# Designing a minibinder for dephospho-CoA kinase

The target was a gammaproteobacterial protein annotated as dephospho-CoA kinase, or possibly one domain of it.

Target sequence: MGKRTIAVVDYDPQWVTNYATEASAIAQALGDVAVRIHHIGSTAVPGLPAKPVIDMLLEVVSLSDLDRLDHVMVDLDYRPRGENGIARRRYYTKGGDARTHHLHAFVVGDEPIQRHLAFRDYLRVNPDVCAEYAAIKRAAALACDNDAAVYSQLKDDFIATHEALA

Starting 87-residue binder: MADRARIVSLDPVELDGREVLLLVFRDGSAFTIDADDTAYFYGSSADFSRRRPSRRLSLDEFLDELRRDNPGVDADELRREIRRLRR

Co-folded model of the target and the binder:
């Protein structure tokens, strides 16, 4: 039985392709409920080492309409996770222990949308920050003993500092 | 109302060492727009994956086609959004 592994790998130019394919599949399946999808997180930053998990932000017309389409998301091999700690979010994961995608859904215009996009855009234009982040990620991957929560905690201070600057 | 030409993703990305603007449509087709306003059309996700565009046009030609063929898309707002994303 496989165990989930936390590994940080070099940037892969194919992440753009994987994002684009998945974004269109999600948008086709959700129809008019899906307004816009964005590539976010570390795999959206060229040259930044990352876990090879595509993070996406989905803007929807309403969370209740999205909730009625949970079966559609399951048919795309996503597991609905509800809010999972963030109010007014719907969170979905794909790939189980061999995680491939995370989807974060918010209603169009909700405040977290711009925070995620601003942080991504900040990293895209600050290569010295990205080099520091890469080192922190690799250290966190070694220290977390494959515990995703520990991996995330080890990056929290860096993320908080730079989100404030973004 | 389903709009198969609806743009669902609009994002600056890096392809082959160049920064381009990637537009993904609901039906899986895509455009890339270079810094010089050259646009390349990909008819499917598979065509994009293989970097096999089927059409080459200017941004102006692309927006004119949108105005004619896709009345649900606000081409003038799209041009403004493209300019904002380029700084």
């Amino acid at each position: 039985m496989g165990k989930r592994t936390i590994a940080v790998v070099d940037y892969d130019p194919q992440w753009v392709t994987n994002y684009a394919t998945e974004a269109s599949a999600i948008a086709q399946a959700l129809g008019d409920v899906a307004v816009r999808i964005h590539h976010i997180g570390s795999t959206a930053v060229p040259g930044l080492p990352a876990k090879p998990v595509i993070d996406m932000l989905l803007e929807v017309v309403s969370l209740s309409d999205l909730d009625r389409l949970d079966h559609v998301m399951v048919d795309l091999d996503y597991r609905p996770r509800g809010e999972n700690g963030i109010a007014r979010r719907r969170y979905y994961t794909k790939g189980g222990d061999a995680r491939t995608h995370h989807l974060h859904a918010f209603v169009v215009g909700d405040e977290p949308i711009q925070r995620h996009l601003a942080f991504r855009d900040y990293l895209r234009v600050n290569p010295d920050v990205c080099a520091e982040y890469a080192a922190i990620k690799r250290a966190a991957a070694l220290a977390c003993d494959n515990d995703a929560a520990v991996y995330s905690q080890l990056k929290d201070d860096f993320i908080a500092t730079h989100e404030a600057l973004a | 109302m389903a709009d198969r030409a609806r743009i669902v993703s609009l994002d600056p990305v890096e392809l082959d060492g160049r920064e381009v603007l990637l537009l993904v449509f609901r039906d899986g087709s895509a455009f890339t727009i270079d810094a010089d306003d050259t646009a390349y059309f990909y008819g499917s996700s598979a065509d994009f994956s293989r970097r096999r565009p089927s059409r080459r046009l200017s941004l102006d030609e692309f927006l004119d086609e949108l105005r004619r063929d896709n009345p649900g898309v606000d081409a003038d707002e799209l041009r403004r959004e493209i300019r904002r994303l380029r700084r």

The site comprised a target helix running through Val16 to Gln28, a loop containing Gly31 and Asp32, a strand from Val35 to His39, and nearby Pro46, Arg120 and Arg124. All structures and outcomes came from computation, with no experimental measurement. Each round changed the parent sequence, the best binder up to that point, and was compared with it.

## Round 1: p.Ile7Phe + p.Val8Gln + p.Phe25Leu

Predicted affinity fell sharply, and no reliable binding mode emerged. Binder Val8 had touched target Ala27 and formed a backbone hydrogen bond with target Ile37, whereas the other two positions made little contact. Polar glutamine may have suited this nonpolar spot poorly, or the other changes may have disturbed the fold.

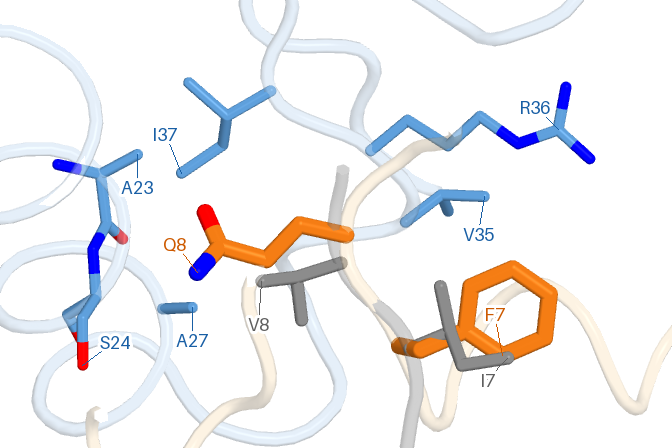
Changes p.Val8Gln and p.Ile7Phe near target Ala27, Val35 and Ile37, with old side chains gray, new ones orange and target residues blue. The close-ups each come from a single predicted structure, whose polar contacts are dashed; the text goes by what most predictions agree on, which may be fewer bonds.

## Round 2: p.Val8Ala + p.Leu22Arg

This pair was predicted to bind much worse, with no dependable placement. Alanine favors strands less than valine, while arginine put a charge where leucine had grazed target Val16 and Ala20. Either could have been responsible.

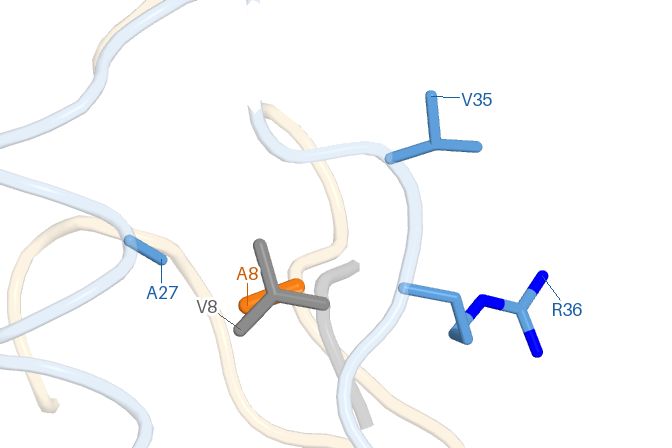
Change p.Val8Ala, overlaid on the parent pose near target Ala27, Val35 and Arg36.

## Round 3: p.Arg6Pro + p.Arg26Ser

Predicted affinity fell. Both binder arginines had formed salt bridges with target Asp32, and Arg26 had also rested on target Ala27, Gln28 and Gly31. Proline made no lasting contact and serine only skimmed the surface, probably leaving this end poorly anchored.

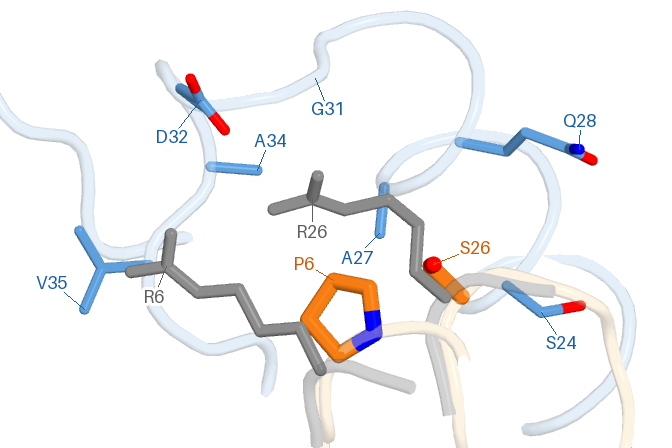
Changes p.Arg26Ser and p.Arg6Pro beside target Ala27, Gln28 and Asp32.

## Round 4: p.Val13Ala + p.Glu81Tyr

Predicted affinity was essentially unchanged, so the parent stayed. Alanine retained little of valine's contact with target Val16, and tyrosine lost glutamate's salt bridge to target Arg36. New contacts from binder Asp11 to target His38 may have compensated.

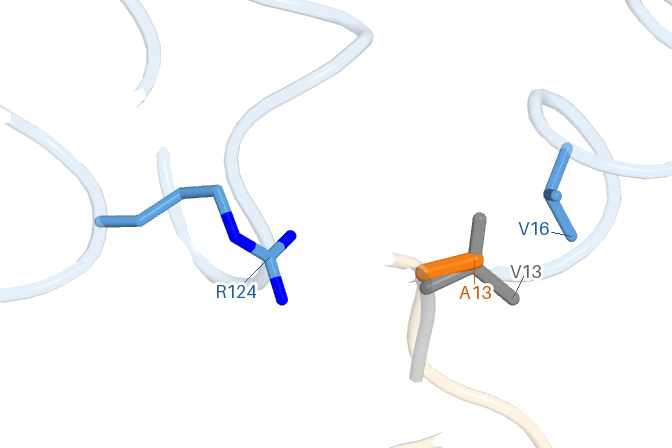
Change p.Val13Ala near target Val16 and Arg124.

## Round 5: p.Ser9Asp + p.Glu14Pro + p.Leu23Val

The variant was predicted to bind better and became the parent sequence. Aspartate kept serine's hydrogen bond to target Tyr19 and lay against target Ile37, where serine had bonded to the backbone. Proline, like glutamate, touched target Pro46, while binder position 23 remained outside the interface. Proline's rigidity and valine's strand preference may have helped, but no change was tested alone.

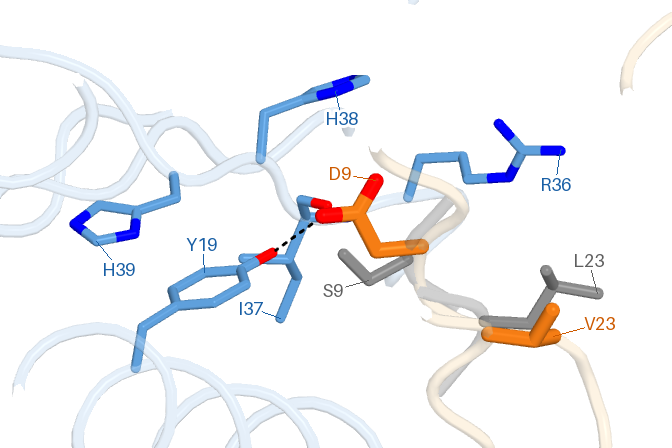
Changes p.Ser9Asp and p.Leu23Val, with target Tyr19, Ile37 and His39.

## Round 6: p.Arg26Leu + p.Ala30Ile

Predicted affinity rose, and both changes were carried forward. Leucine gave up the salt bridge to target Asp32 but covered target Ala27, Gly31 and Asp32, and its backbone bonded to that of target Gln28. Isoleucine reached target Ala20, where alanine had made no steady contact. Binder Arg6 gained hydrogen bonds to the backbone of target Ala34 and Val35. Together, these suggested a closer fit.

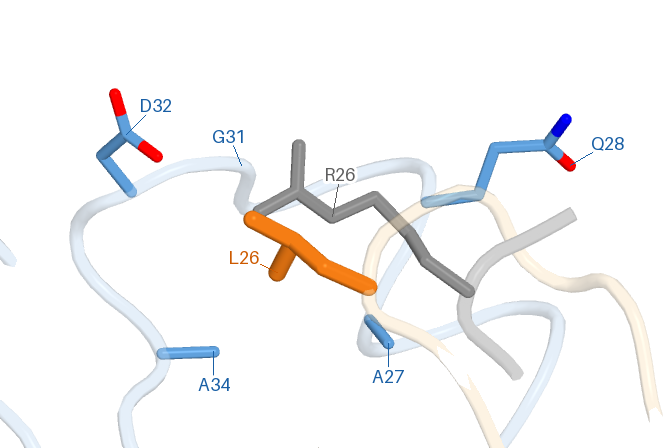
Change p.Arg26Leu beside target Ala27, Gln28, Gly31 and Asp32.

## Round 7: p.Leu15Glu + p.Asp27Glu + p.Arg51Lys

A large fall in predicted affinity followed. Binder Glu15 lost leucine's faint contacts, and lysine lost arginine's hydrogen bond to target Thr17. Binder Glu27 still bonded to target Gln28 through its backbone, but neighboring Leu26 no longer did, hinting at a shifted loop. Binder Asp11 also lost its bridge to target Arg120.

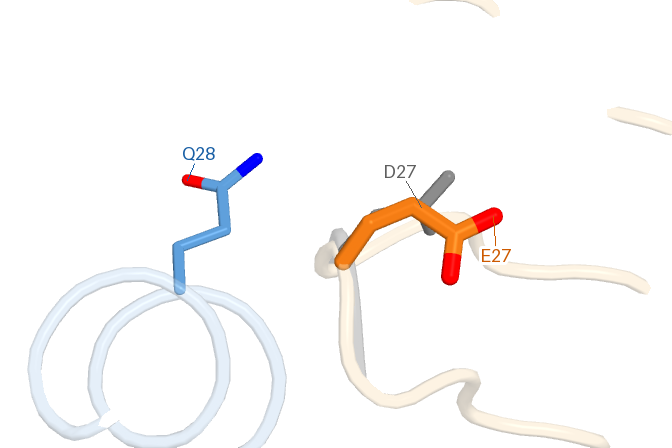
Change p.Asp27Glu next to target Gln28.

## Round 8: p.Asp11Glu + p.Asp27Tyr + p.Ser45His

This combination was predicted to bind far worse. Glutamate preserved the salt bridges to target Arg120 and Arg124, and histidine added target Ala25 to serine's contact with Thr21. Tyrosine traded a backbone bond to target Gln28 for contacts with Gly31 and Asp32. Binder Leu26 lost its Gln28 bond and Ile30 left target Ala20, losses that perhaps outweighed the gains.

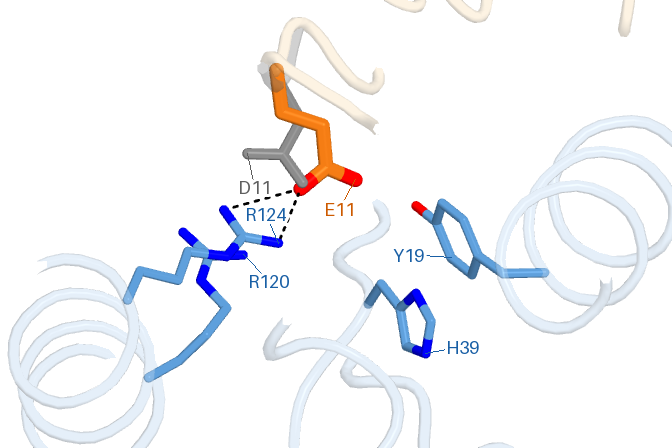
Change p.Asp11Glu near target Arg120 and Arg124.

## Round 9: p.Leu10Asp + p.Leu15Ile + p.Asp27Thr

Predicted affinity fell steeply. Binder Asp10 gained a salt bridge to target Arg36, which leucine had only brushed, and Ile15 remained peripheral. Threonine kept the backbone bond to target Gln28, but binder Leu26 lost its own, and the Asp11 bridge to target Arg120 broke. All three replacements of binder Asp27 coincided with that Leu26 loss, suggesting that aspartate shaped the loop.

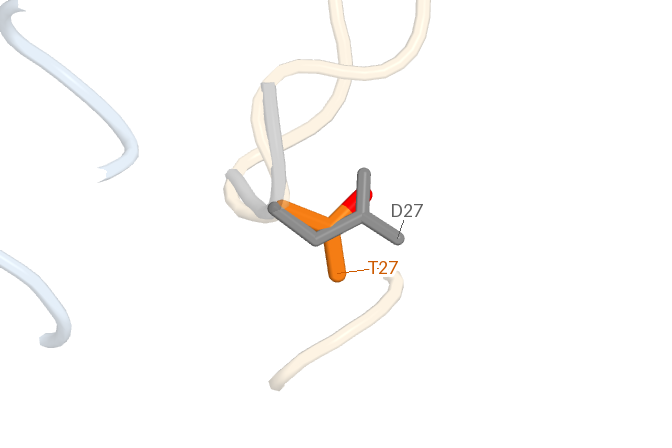
Change p.Asp27Thr, with no target residue near enough to draw.

## Round 10: p.Val8Ala + p.Leu26Lys + p.Ile30Val

The design was predicted to bind worse. Alanine kept the backbone pairing with target Ile37 but lost the bond to Arg36. Lysine left leucine's patch for target Val35, and valine fell short of target Ala20. Reduced nonpolar coverage was a plausible cause.

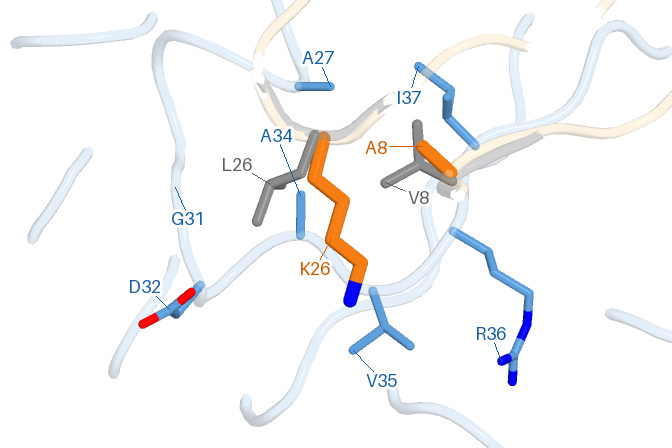
Changes p.Leu26Lys and p.Val8Ala near target Ala27, Val35 and Ile37.

## Round 11: p.Arg6Tyr + p.Leu10Asp

Predicted affinity dropped heavily, leaving the binder's placement uncertain. Binder Arg6 had engaged target Asp32 and the backbone of Ala34 and Val35, a network that uncharged tyrosine was unlikely to reproduce. However, p.Leu10Asp had now accompanied two large falls and could also have contributed.

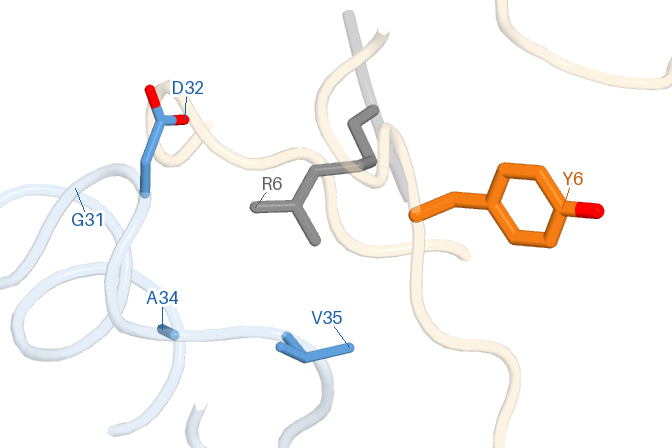
Change p.Arg6Tyr, overlaid on the parent pose near target Asp32, Ala34 and Val35.

## Round 12: p.Leu22Arg + p.Leu26Ile + p.Ser45Ala

These changes lowered predicted affinity. Arginine retained leucine's contact with target Tyr19 but not Ala20. Isoleucine kept most of the parent's contacts, losing target Asp32, and alanine still touched target Thr21. As in round 2, a charge at binder position 22 may have suited the nonpolar helix face poorly.

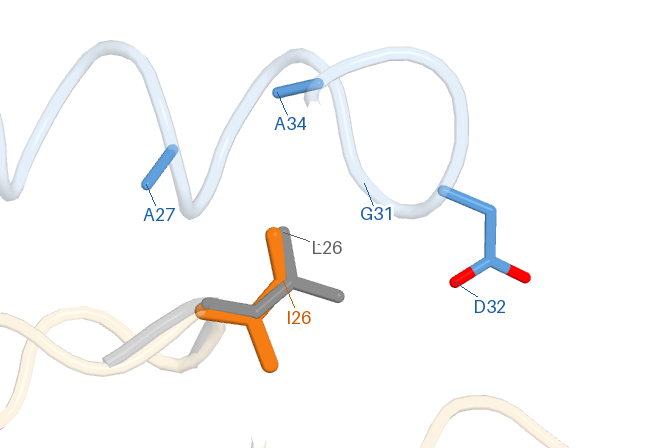
Change p.Leu26Ile near target Ala27, Gly31 and Asp32.

## Round 13: p.Leu15Glu + p.Leu26Ile

The variant was predicted to bind about as well as the parent, which was retained. Glutamate lost leucine's slight contacts with target Val16 and Thr17. Isoleucine touched only target Gly31, so the backbone bond to Gln28 was evidently dispensable here. This tolerance pointed toward the other changes in rounds 7 and 12.

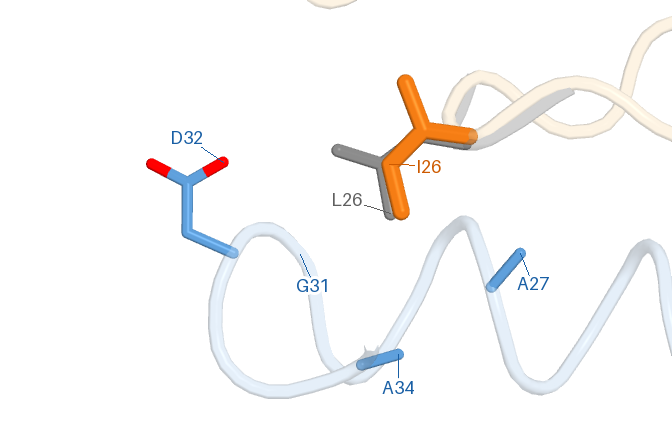
Change p.Leu26Ile, with target Ala27, Gly31, Asp32 and Ala34.

## Round 14: p.Asp9Tyr + p.Val24Tyr

Predicted affinity fell drastically, and no convincing complex formed. Binder Asp9 had fitted against target Tyr19 and Ile37, and binder Val24 against target Ser24. Two bulky rings may have crowded these close contacts.

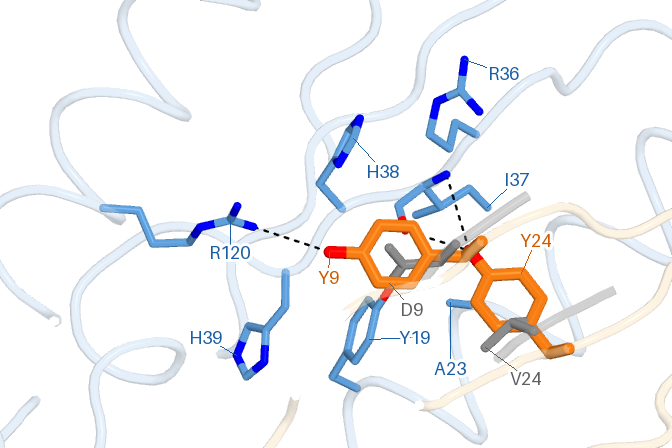
Changes p.Asp9Tyr and p.Val24Tyr near target Tyr19, Ala23 and Ile37.

## Round 15: p.Asp11Ile + p.Phe25Tyr

The binder was predicted to bind much worse, in a different orientation. Isoleucine touched target Pro46 and Arg124 but could not replace aspartate's salt bridges to Arg120 and Arg124. Binder position 25 made only glancing contact before and after, leaving the lost charge as the likelier cause.

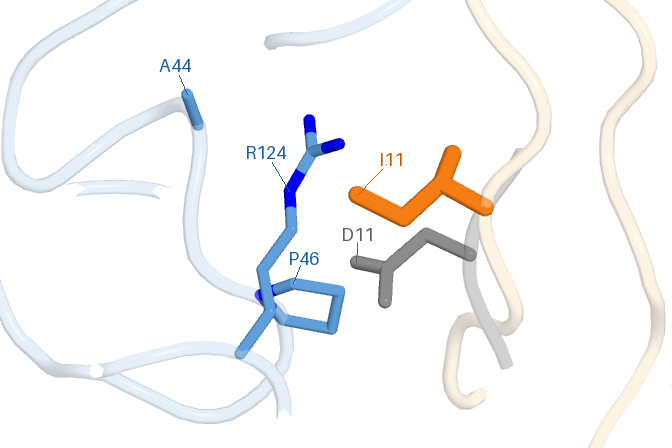
Change p.Asp11Ile near target Pro46 and Arg124, with the parent binder overlaid on the new pose.

## Round 16: p.Asp9Leu + p.Pro12Trp

Predicted affinity declined. Leucine still touched target Tyr19 but lost aspartate's hydrogen bond to it and the contact with target Ile37. Tryptophan, like proline, hardly reached target Arg124. Binder Leu26, Asp27 and Ile30 also lost contacts, suggesting a wider shift.

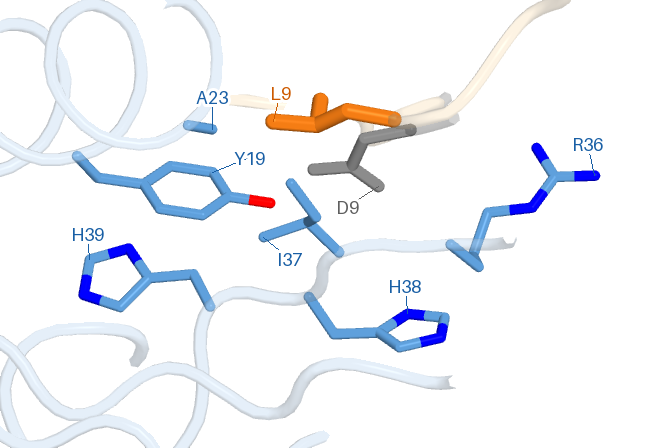
Change p.Asp9Leu beside target Tyr19 and Ile37.

## Round 17: p.Arg6Pro + p.Gly28Glu

This pair was predicted to bind far worse, and no trustworthy arrangement was found. Proline removed the side chain that had bridged to target Asp32. Binder Gly28 had bonded to target Ser24 through its backbone, a close approach that glutamate may have obstructed.

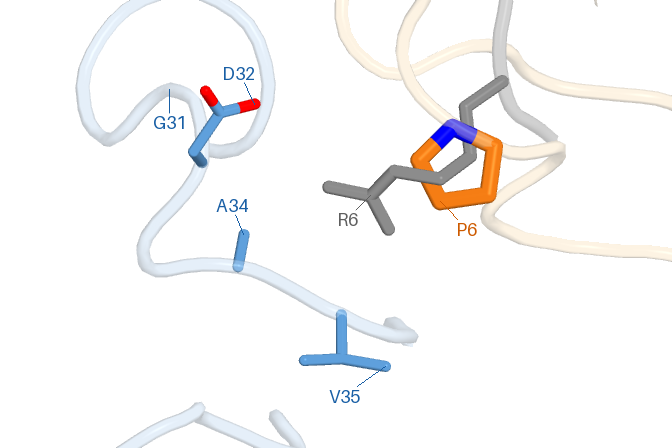
Change p.Arg6Pro, overlaid on the parent pose near target Asp32, Ala34 and Val35.

## The resulting design

The best design came from round 6 and carried p.Ser9Asp + p.Glu14Pro + p.Leu23Val + p.Arg26Leu + p.Ala30Ile. It was predicted to bind better than the start, with a confidently modelled interface.

Final sequence: MADRARIVDLDPVPLDGREVLLVVFLDGSIFTIDADDTAYFYGSSADFSRRRPSRRLSLDEFLDELRRDNPGVDADELRREIRRLRR

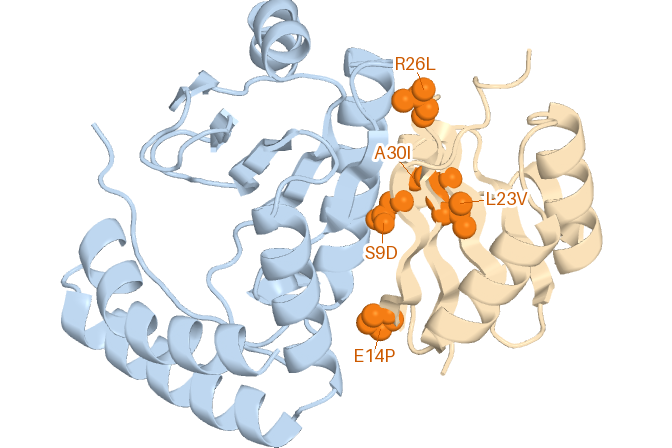
The whole complex, with the target pale blue, the binder pale orange and side chains differing from the start as orange spheres.

## What this target wants from a binder

Because changes came in groups, individual preferences remained inferences. The predictions favored a binder strand paired with target Ile37 through Val8, flanked by Arg6 facing target Asp32, a small hydrogen-bonding Asp9 at target Tyr19, and acidic Asp11 facing target Arg120 and Arg124.

Along the target helix, they favored aliphatic binder side chains: Leu22 and Ile30 over target Ala20, and leucine or isoleucine at position 26 near target Gly31. Binder Asp27 and Gly28 were best left intact, while positions 13, 15 and 81 appeared more tolerant.

The predictions argued against removing the charges at binder positions 6 and 11, adding charge at 10, 22 or 28, and placing bulky rings at 9 and 24.